Sequence variants of a minibinder against a DUF732 protein

The target is a DUF732 domain-containing protein from Mycobacteriaceae.

Target sequence: MVLALGMALGVAPSASASEASYVDRLESQFPFLTPAQLLPEGHKVCRFVSAGRPVGDAIPMIVKDLAVTVAVAFEISAAAAEELGC

Starting binder sequence: MTLKEIIKKLEAIDAKKSKLSSEDVAKLKVFKDWVKRQYSDPNVDENSTEYRGGKKYAEEFVAKAEAKVNA

This is the structural model for those sequences.
């Protein structure tokens, strides 16, 4: 599980690395979205989670903020939870 | 499927989540949260594109995830 040693990479000291993997994953699936759109949205999702709210509460916000389908919003919220560590 | 049935299936998949990738586990959490919220909301609009699209997408995830955990 050598690759799993990336724990420190997904936490505060390496915020740009976790942001890069979040953006890379989503841009490979949704090239029409930009990092300038994706990064603020991912951090909003993490704010929901940090406040103790269910991550699914972010779905309507993402649909509204980015004018995307629910399916895209599910993918963004899941990517935020996994790649940004929230 | 009903929302209750989707929830039941998602909980069953969650019991076997060790057979899923970390990506699918993250998706599972989002689907569980979203479907449970729709189920508990007395004001949900079952005719909205968001509800119908989200429900269909959740059903598709369940089918794929069941295949993986039962393989």
């Amino acid at each position: 599980m050598v690759l799993a040693l990336g724990m420190a990479l997904g936490v505060a000291p390496s915020a740009s690395a976790s942001e890069a993997s979040y953006v890379d994953r989503l841009e490979s699936q949704f090239p029409f979205l930009t990092p300038a759109q994706l990064l603020p949205e991912g951090h909003k999702v993490c704010r929901f989670v940090s406040a103790g709210r269910p991550v699914g509460d972010a779905i309507p916000m993402i649909v509204k903020d980015l004018a995307v389908t629910v399916a895209v919003a599910f993918e963004i919220s899941a990517a935020a939870a996994e790649e940004l560590g929230c | 499927m009903t929302l209750k049935e989707i929830i039941k299936k998602l909980e069953a998949i969650d019991a076997k989540k060790s057979k899923l990738s970390s990506e699918d586990v993250a998706k599972l959490k989002v689907f569980k949260d979203w479907v449970k919220r729709q189920y508990s909301d007395p004001n949900v609009d079952e005719n909205s594109t968001e509800y119908r699209g989200g429900k269909k997408y959740a059903e598709e995830f369940v089918a794929k995830a069941e295949a993986k955990v039962n393989a």

Every structure described here, and every gain, loss or lack of change, is a computational estimate rather than a measurement.

Problem: With the starting binder as the baseline, what does W34L, in its second helix, do to the complex?

Solution: It is predicted to destabilize the complex severely. Binder Trp34 rests against the target's Ile59 and Phe74, whereas the leucine mutant cannot be placed reliably on the target. Leucine is also hydrophobic, so the loss suggests that this patch needs the breadth of an aromatic ring. Trp34 stays.

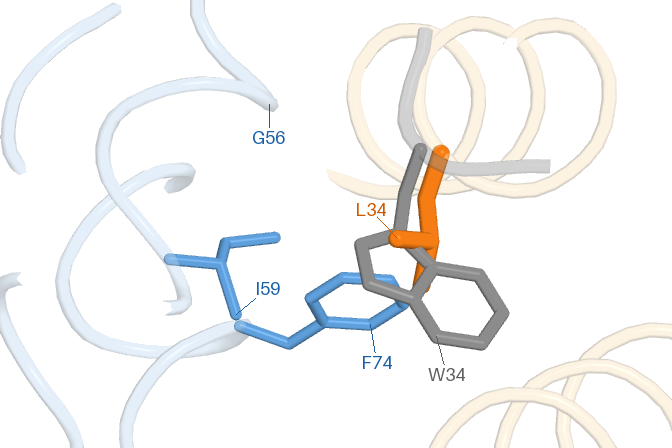
W34L, with the old side chain in gray, the new one in orange and target residues Gly56, Ile59 and Phe74 in blue. These views use one predicted model apiece and draw its polar contacts as dashes; only those that persist from model to model count as bonds in the text.

Problem: D33E lengthens an acidic side chain in helix 2 by one carbon. How does the mutant fare?

Solution: Predicted affinity falls. Binder Asp33 touches target Pro54 and hydrogen-bonds to the backbone of target Val55; with glutamate, the binding mode becomes uncertain. A backbone partner has little freedom to adjust, so the longer side chain may overshoot it. The edit is dropped.

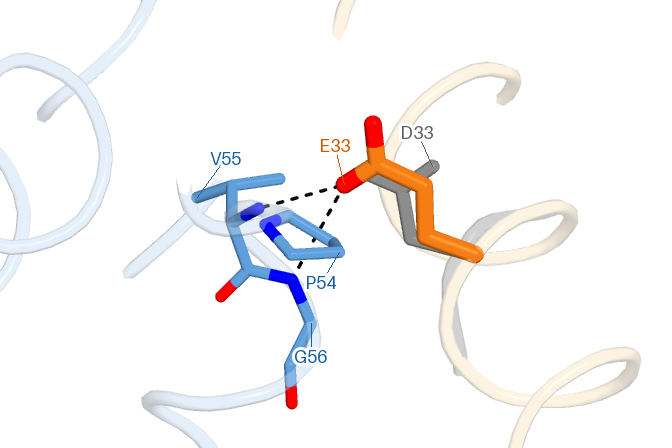
D33E beside target Pro54, Val55 and Gly56.

Problem: What happens when V30G removes a side chain from the middle of helix 2?

Solution: The mutant is strongly disfavored by the calculation. Binder Val30 nestles among target Val55, Phe74, Ser77 and Ala78, and no dependable arrangement emerges without it. Glycine probably leaves a cavity there, and its flexibility may also loosen the helix. The baseline keeps Val30.

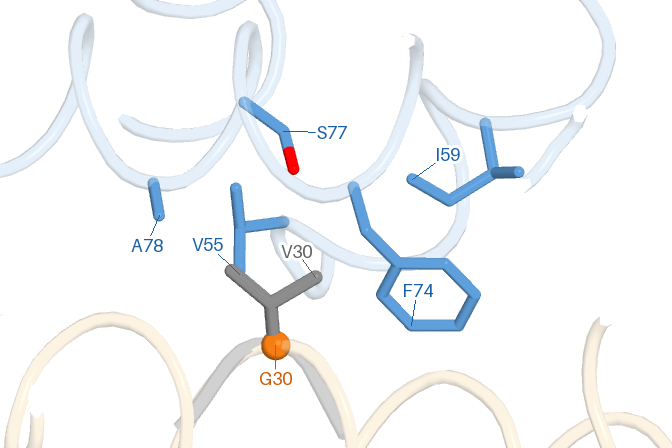
V30G laid onto the baseline's pose, among target Val55, Ile59, Phe74, Ser77 and Ala78.

Problem: In helix 3, Y57R exchanges an aromatic ring for a long, positively charged side chain. Which way does predicted affinity move?

Solution: It falls steeply. Binder Tyr57 lies against target Ala71 and Phe74 and hydrogen-bonds to Glu75. Arginine could in principle pair with that glutamate, but the model gives the mutant no clear placement. A flexible, charged chain is probably a poor substitute for the ring's packing, and Tyr57 remains.

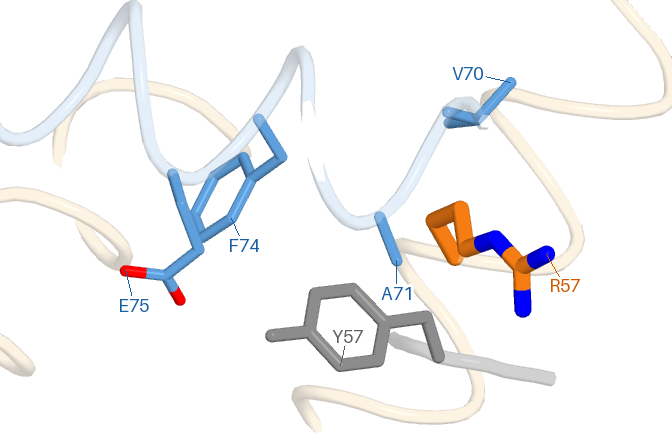
Y57R with target Val70, Ala71, Phe74 and Glu75.

Problem: V30H puts an imidazole ring into helix 2. How does the calculation respond?

Solution: It heavily disfavors the edit, which is discarded. Valine's fit against target Val55, Phe74, Ser77 and Ala78 gives way to a poorly defined complex. Histidine is likely too bulky and polar for this mostly nonpolar hollow.

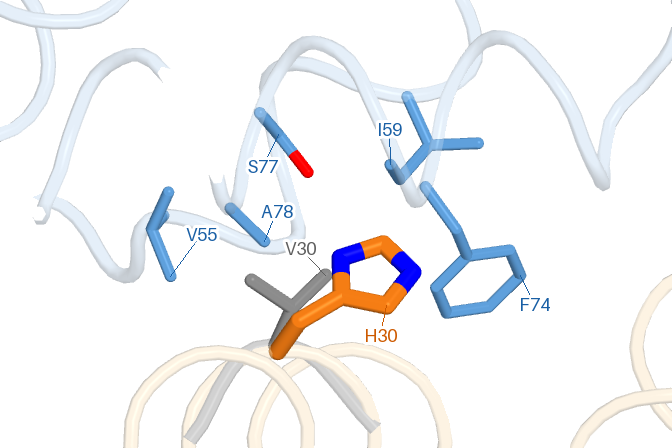
V30H superimposed on the baseline's pose, near target Val55, Ile59, Phe74, Ser77 and Ala78.

Problem: What follows from K29N, which makes a helix 2 side chain shorter and neutral?

Solution: Predicted affinity drops sharply. Binder Lys29 leans on target Val55, presumably through its hydrocarbon stem, while the mutant has no trustworthy docked position. Asparagine may lack the nonpolar reach, and it is also less at home in a helix. Lys29 is retained.

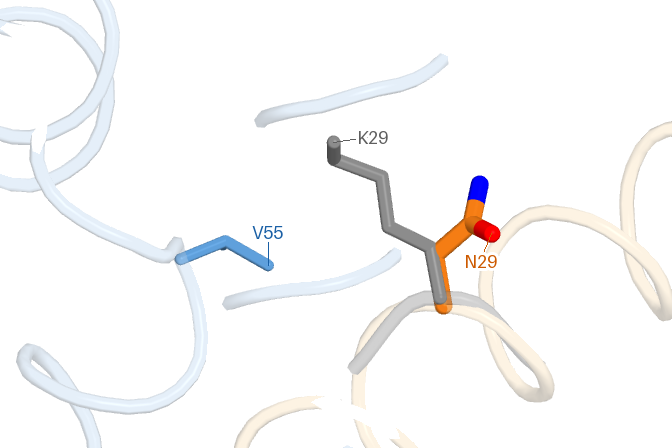
K29N overlaid on the baseline's pose, next to target Val55.

Problem: A26R replaces a methyl group in helix 2 with a large basic side chain. Is it favored or disfavored?

Solution: It is strongly disfavored by the calculation. Binder Ala26 only grazes target Ala78 and Glu82, yet arginine leaves the complex without a convincing geometry. A residue with little contact can still matter, perhaps because its small size lets the helix approach closely. Ala26 stays.

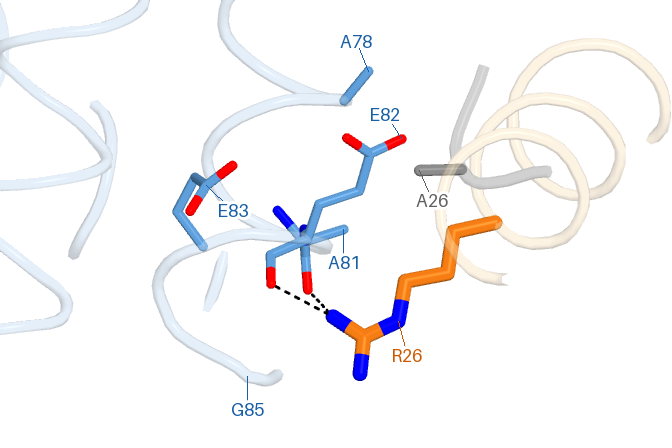
A26R with target Ala78, Ala81, Glu82, Glu83 and Gly85.

Problem: Y57A trims a helix 3 side chain to a methyl group. What is the effect?

Solution: The edit is predicted to destabilize the complex greatly and is set aside. Alanine has neither a ring to cover target Ala71 and Phe74 nor a hydroxyl for Glu75, and the mutant's placement is unresolved. Since alanine and arginine both fare badly, losing tyrosine is the likely common cause.

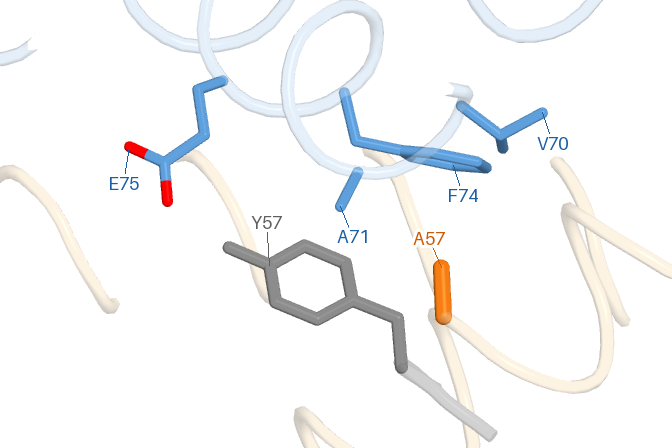
Y57A facing target Val70, Ala71, Phe74 and Glu75.

Problem: E23N/A26W removes a charge and adds a large ring early in helix 2. What do the edits do together?

Solution: Predicted affinity falls a long way, and neither is kept. In the baseline, binder Glu23 packs and forms a salt bridge with target Arg25 and makes a backbone hydrogen bond to Glu82, while binder Ala26 brushes target Ala78 and Glu82. The mutant's contacts cannot be assigned reliably. The missing charge, crowding by tryptophan or both could be responsible.

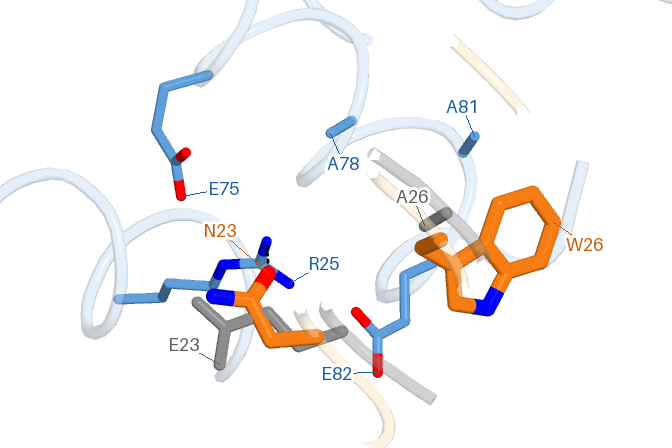
E23N/A26W with target Arg25, Glu75, Ala78, Ala81 and Glu82.

Problem: D33L swaps an acid in helix 2 for a nonpolar residue of similar shape. How does it compare with the baseline?

Solution: The calculation disfavors it by a wide margin, so Asp33 remains. Leucine might still touch target Pro54, but its side chain cannot hydrogen-bond to the Val55 backbone, and no well-defined complex results. Shape alone appears insufficient here.

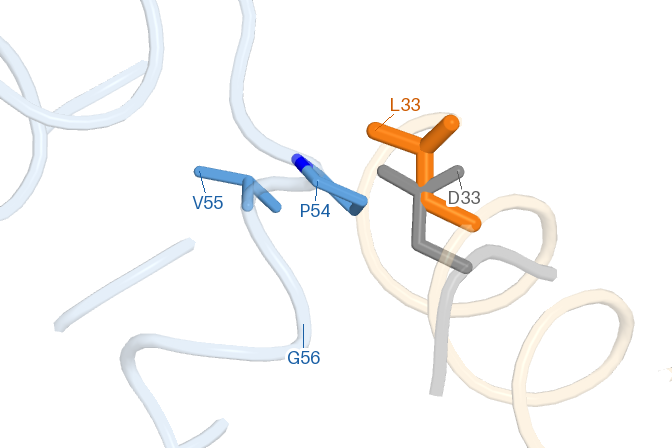
D33L near target Pro54, Val55 and Gly56.

Problem: Farther along helix 2, what does R37Y do by trading a positive charge for a phenol ring?

Solution: It is predicted to destabilize the complex. Binder Arg37 forms a salt bridge with target Asp57, though it also sits near the like-charged target Arg53. With tyrosine the docking is uncertain, which suggests that the bridge is worth more than the repulsion costs. Arg37 is kept.

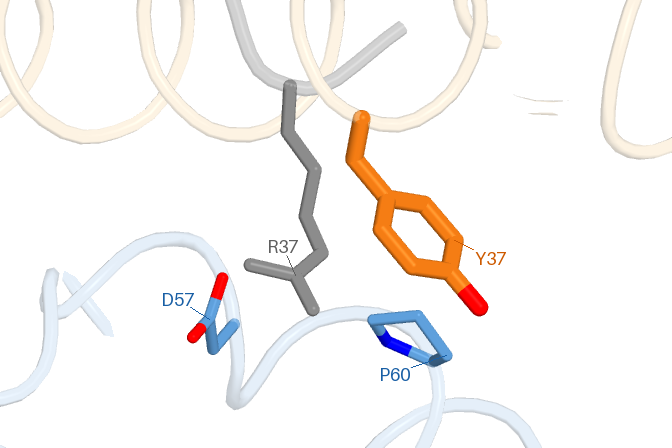
R37Y beside target Asp57 and Pro60.

Problem: E50L swaps an acid in helix 3 for a nonpolar residue. What becomes of predicted affinity?

Solution: It rises. Binder Glu50 lies against target Val70, whereas Leu50 settles on target Pro60. Both partners are nonpolar, so leucine plausibly suits this surface better than a carboxylate, which is costly to shield from water. The E50L mutant becomes the baseline.

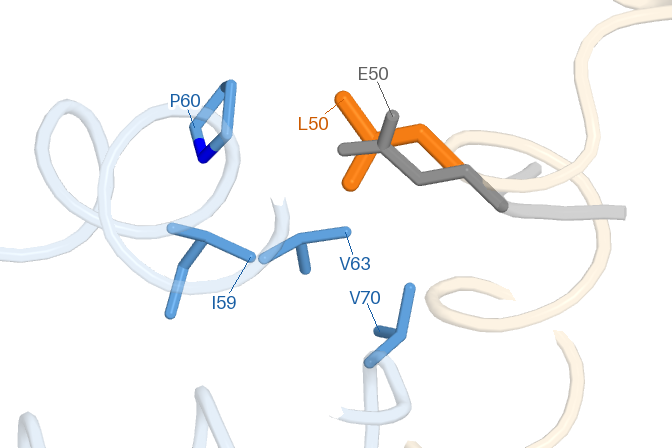
E50L among target Ile59, Pro60, Val63 and Val70.

Problem: On this baseline, D33M places a flexible, sulfur-containing side chain in helix 2. What is the result?

Solution: The mutant is strongly disfavored by the calculation and is not carried forward. Binder Asp33 touches target Pro54 here, while methionine yields no credible bound arrangement. The hydrogen bond to target Val55 is not evident in this baseline, so its loss is unlikely to be the whole explanation; a short, polar residue may simply fit best.

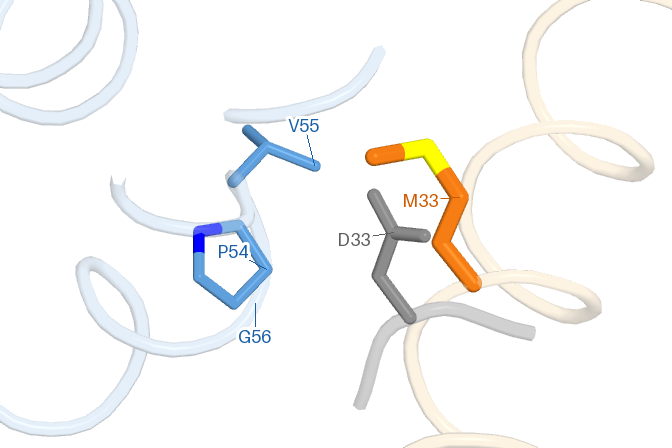
D33M alongside target Pro54, Val55 and Gly56.

Problem: F31V replaces a ring in helix 2 with a small branched side chain. How does the complex respond?

Solution: The edit is predicted to stabilize it greatly. Binder Phe31 and Val31 both contact target Phe74, and elsewhere binder Glu23 no longer sits close to the like-charged target Glu75. Valine may let the helix seat more comfortably, but the contacts do not fully explain so large a gain. The baseline now carries F31V/E50L.

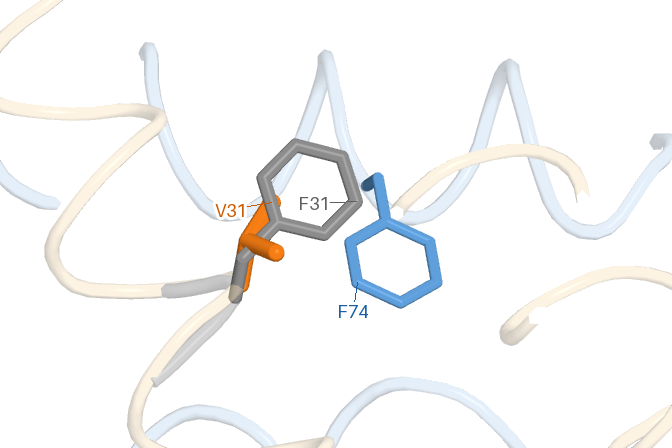
F31V next to target Phe74.

Problem: What does reversing a charge in helix 2 with D33K do?

Solution: Predicted affinity falls. Binder Asp33 now rests on target Pro54 and Val55, but Lys33 finds no lasting partner, and binder Trp34 loses its contact with target Ile59. Like glutamate, leucine and methionine, lysine seems unable to match aspartate's combination of compactness and polarity. The baseline is unchanged.

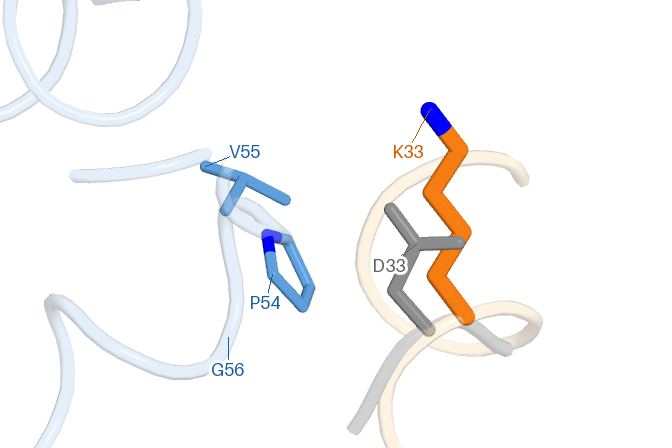
D33K with target Pro54, Val55 and Gly56.

Problem: V30A gives helix 2 a smaller residue with a high helix propensity. Where does predicted affinity go?

Solution: It falls sharply, and Val30 stays. Valine reaches target Val55, Phe74, Ser77 and Ala78, while alanine reaches only Phe74. Binder Trp34 also parts from target Gly56, binder Arg37 leaves target Pro54, and binder Glu23 again approaches target Glu75. Underfilling this hollow appears to disturb the wider interface.

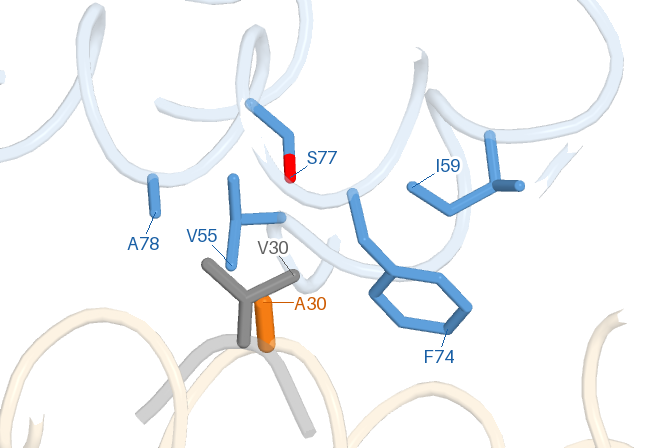
V30A among target Val55, Ile59, Phe74, Ser77 and Ala78.

Problem: W34F/T49S shrinks a ring in helix 2 and removes a methyl group in helix 3. What do the edits do together?

Solution: The pair is favored by the calculation, and both are kept. Binder Phe34 retains tryptophan's contacts with target Ile59 and Phe74 but not Gly56, while binder Ser49, like Thr49, only skims target Val70. Binder Val30 gains target Ile59, and binder Arg37 loses target Pro54. Binder Glu23 gains a backbone hydrogen bond to target Glu82 but again lies near Glu75. A smaller ring may allow closer packing, though neither edit is tested alone, so the credit cannot be divided.

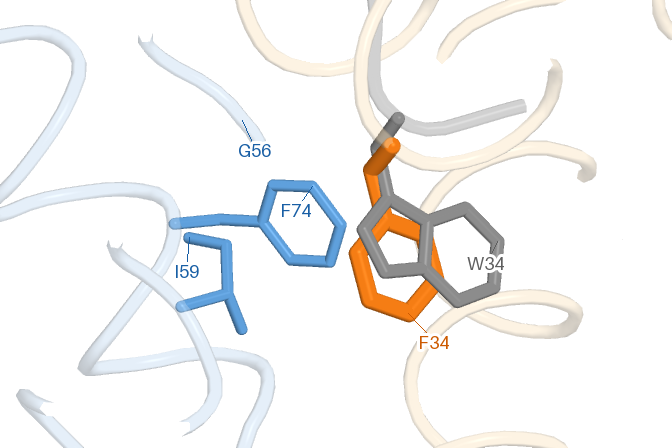
W34F beside target Gly56, Ile59 and Phe74.

The best design in the series carries F31V/W34F/T49S/E50L. Its predicted affinity is far above that of the starting binder, and its interface is modelled with confidence.

Final binder sequence: MTLKEIIKKLEAIDAKKSKLSSEDVAKLKVVKDFVKRQYSDPNVDENSSLYRGGKKYAEEFVAKAEAKVNA

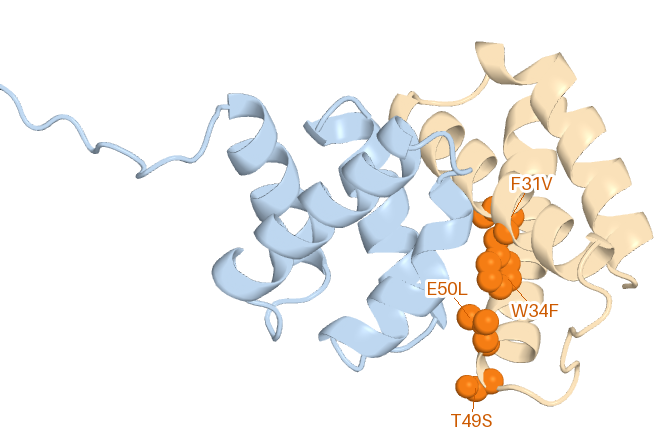
The whole final complex, with the target in pale blue, the binder in pale orange and the side chains that differ from the start as orange spheres.

The predictions favor a binder that surrounds target Phe74 with well-fitted nonpolar side chains. On the binder, that means valine at 30 rather than glycine, alanine or histidine, valine rather than phenylalanine at 31, and an aromatic ring rather than leucine at 34, with phenylalanine favored in the company of Ser49. Binder Tyr57 supplies both a ring and a hydrogen bond to target Glu75, while binder Leu50 extends the nonpolar contact to target Pro60.

Around this core, the calculations favor keeping a short, polar Asp33 against target Pro54 and Val55, and a positive Arg37 opposite target Asp57. The best model also pairs binder Glu23 with target Arg25, binder Lys27 with target Glu75 and binder Ser22 with target Glu82, although no mutant tests these links individually. The predictions argue against bulk at binder position 26, asparagine in place of Lys29, longer or nonpolar side chains at 33, and giving up the tyrosine at 57.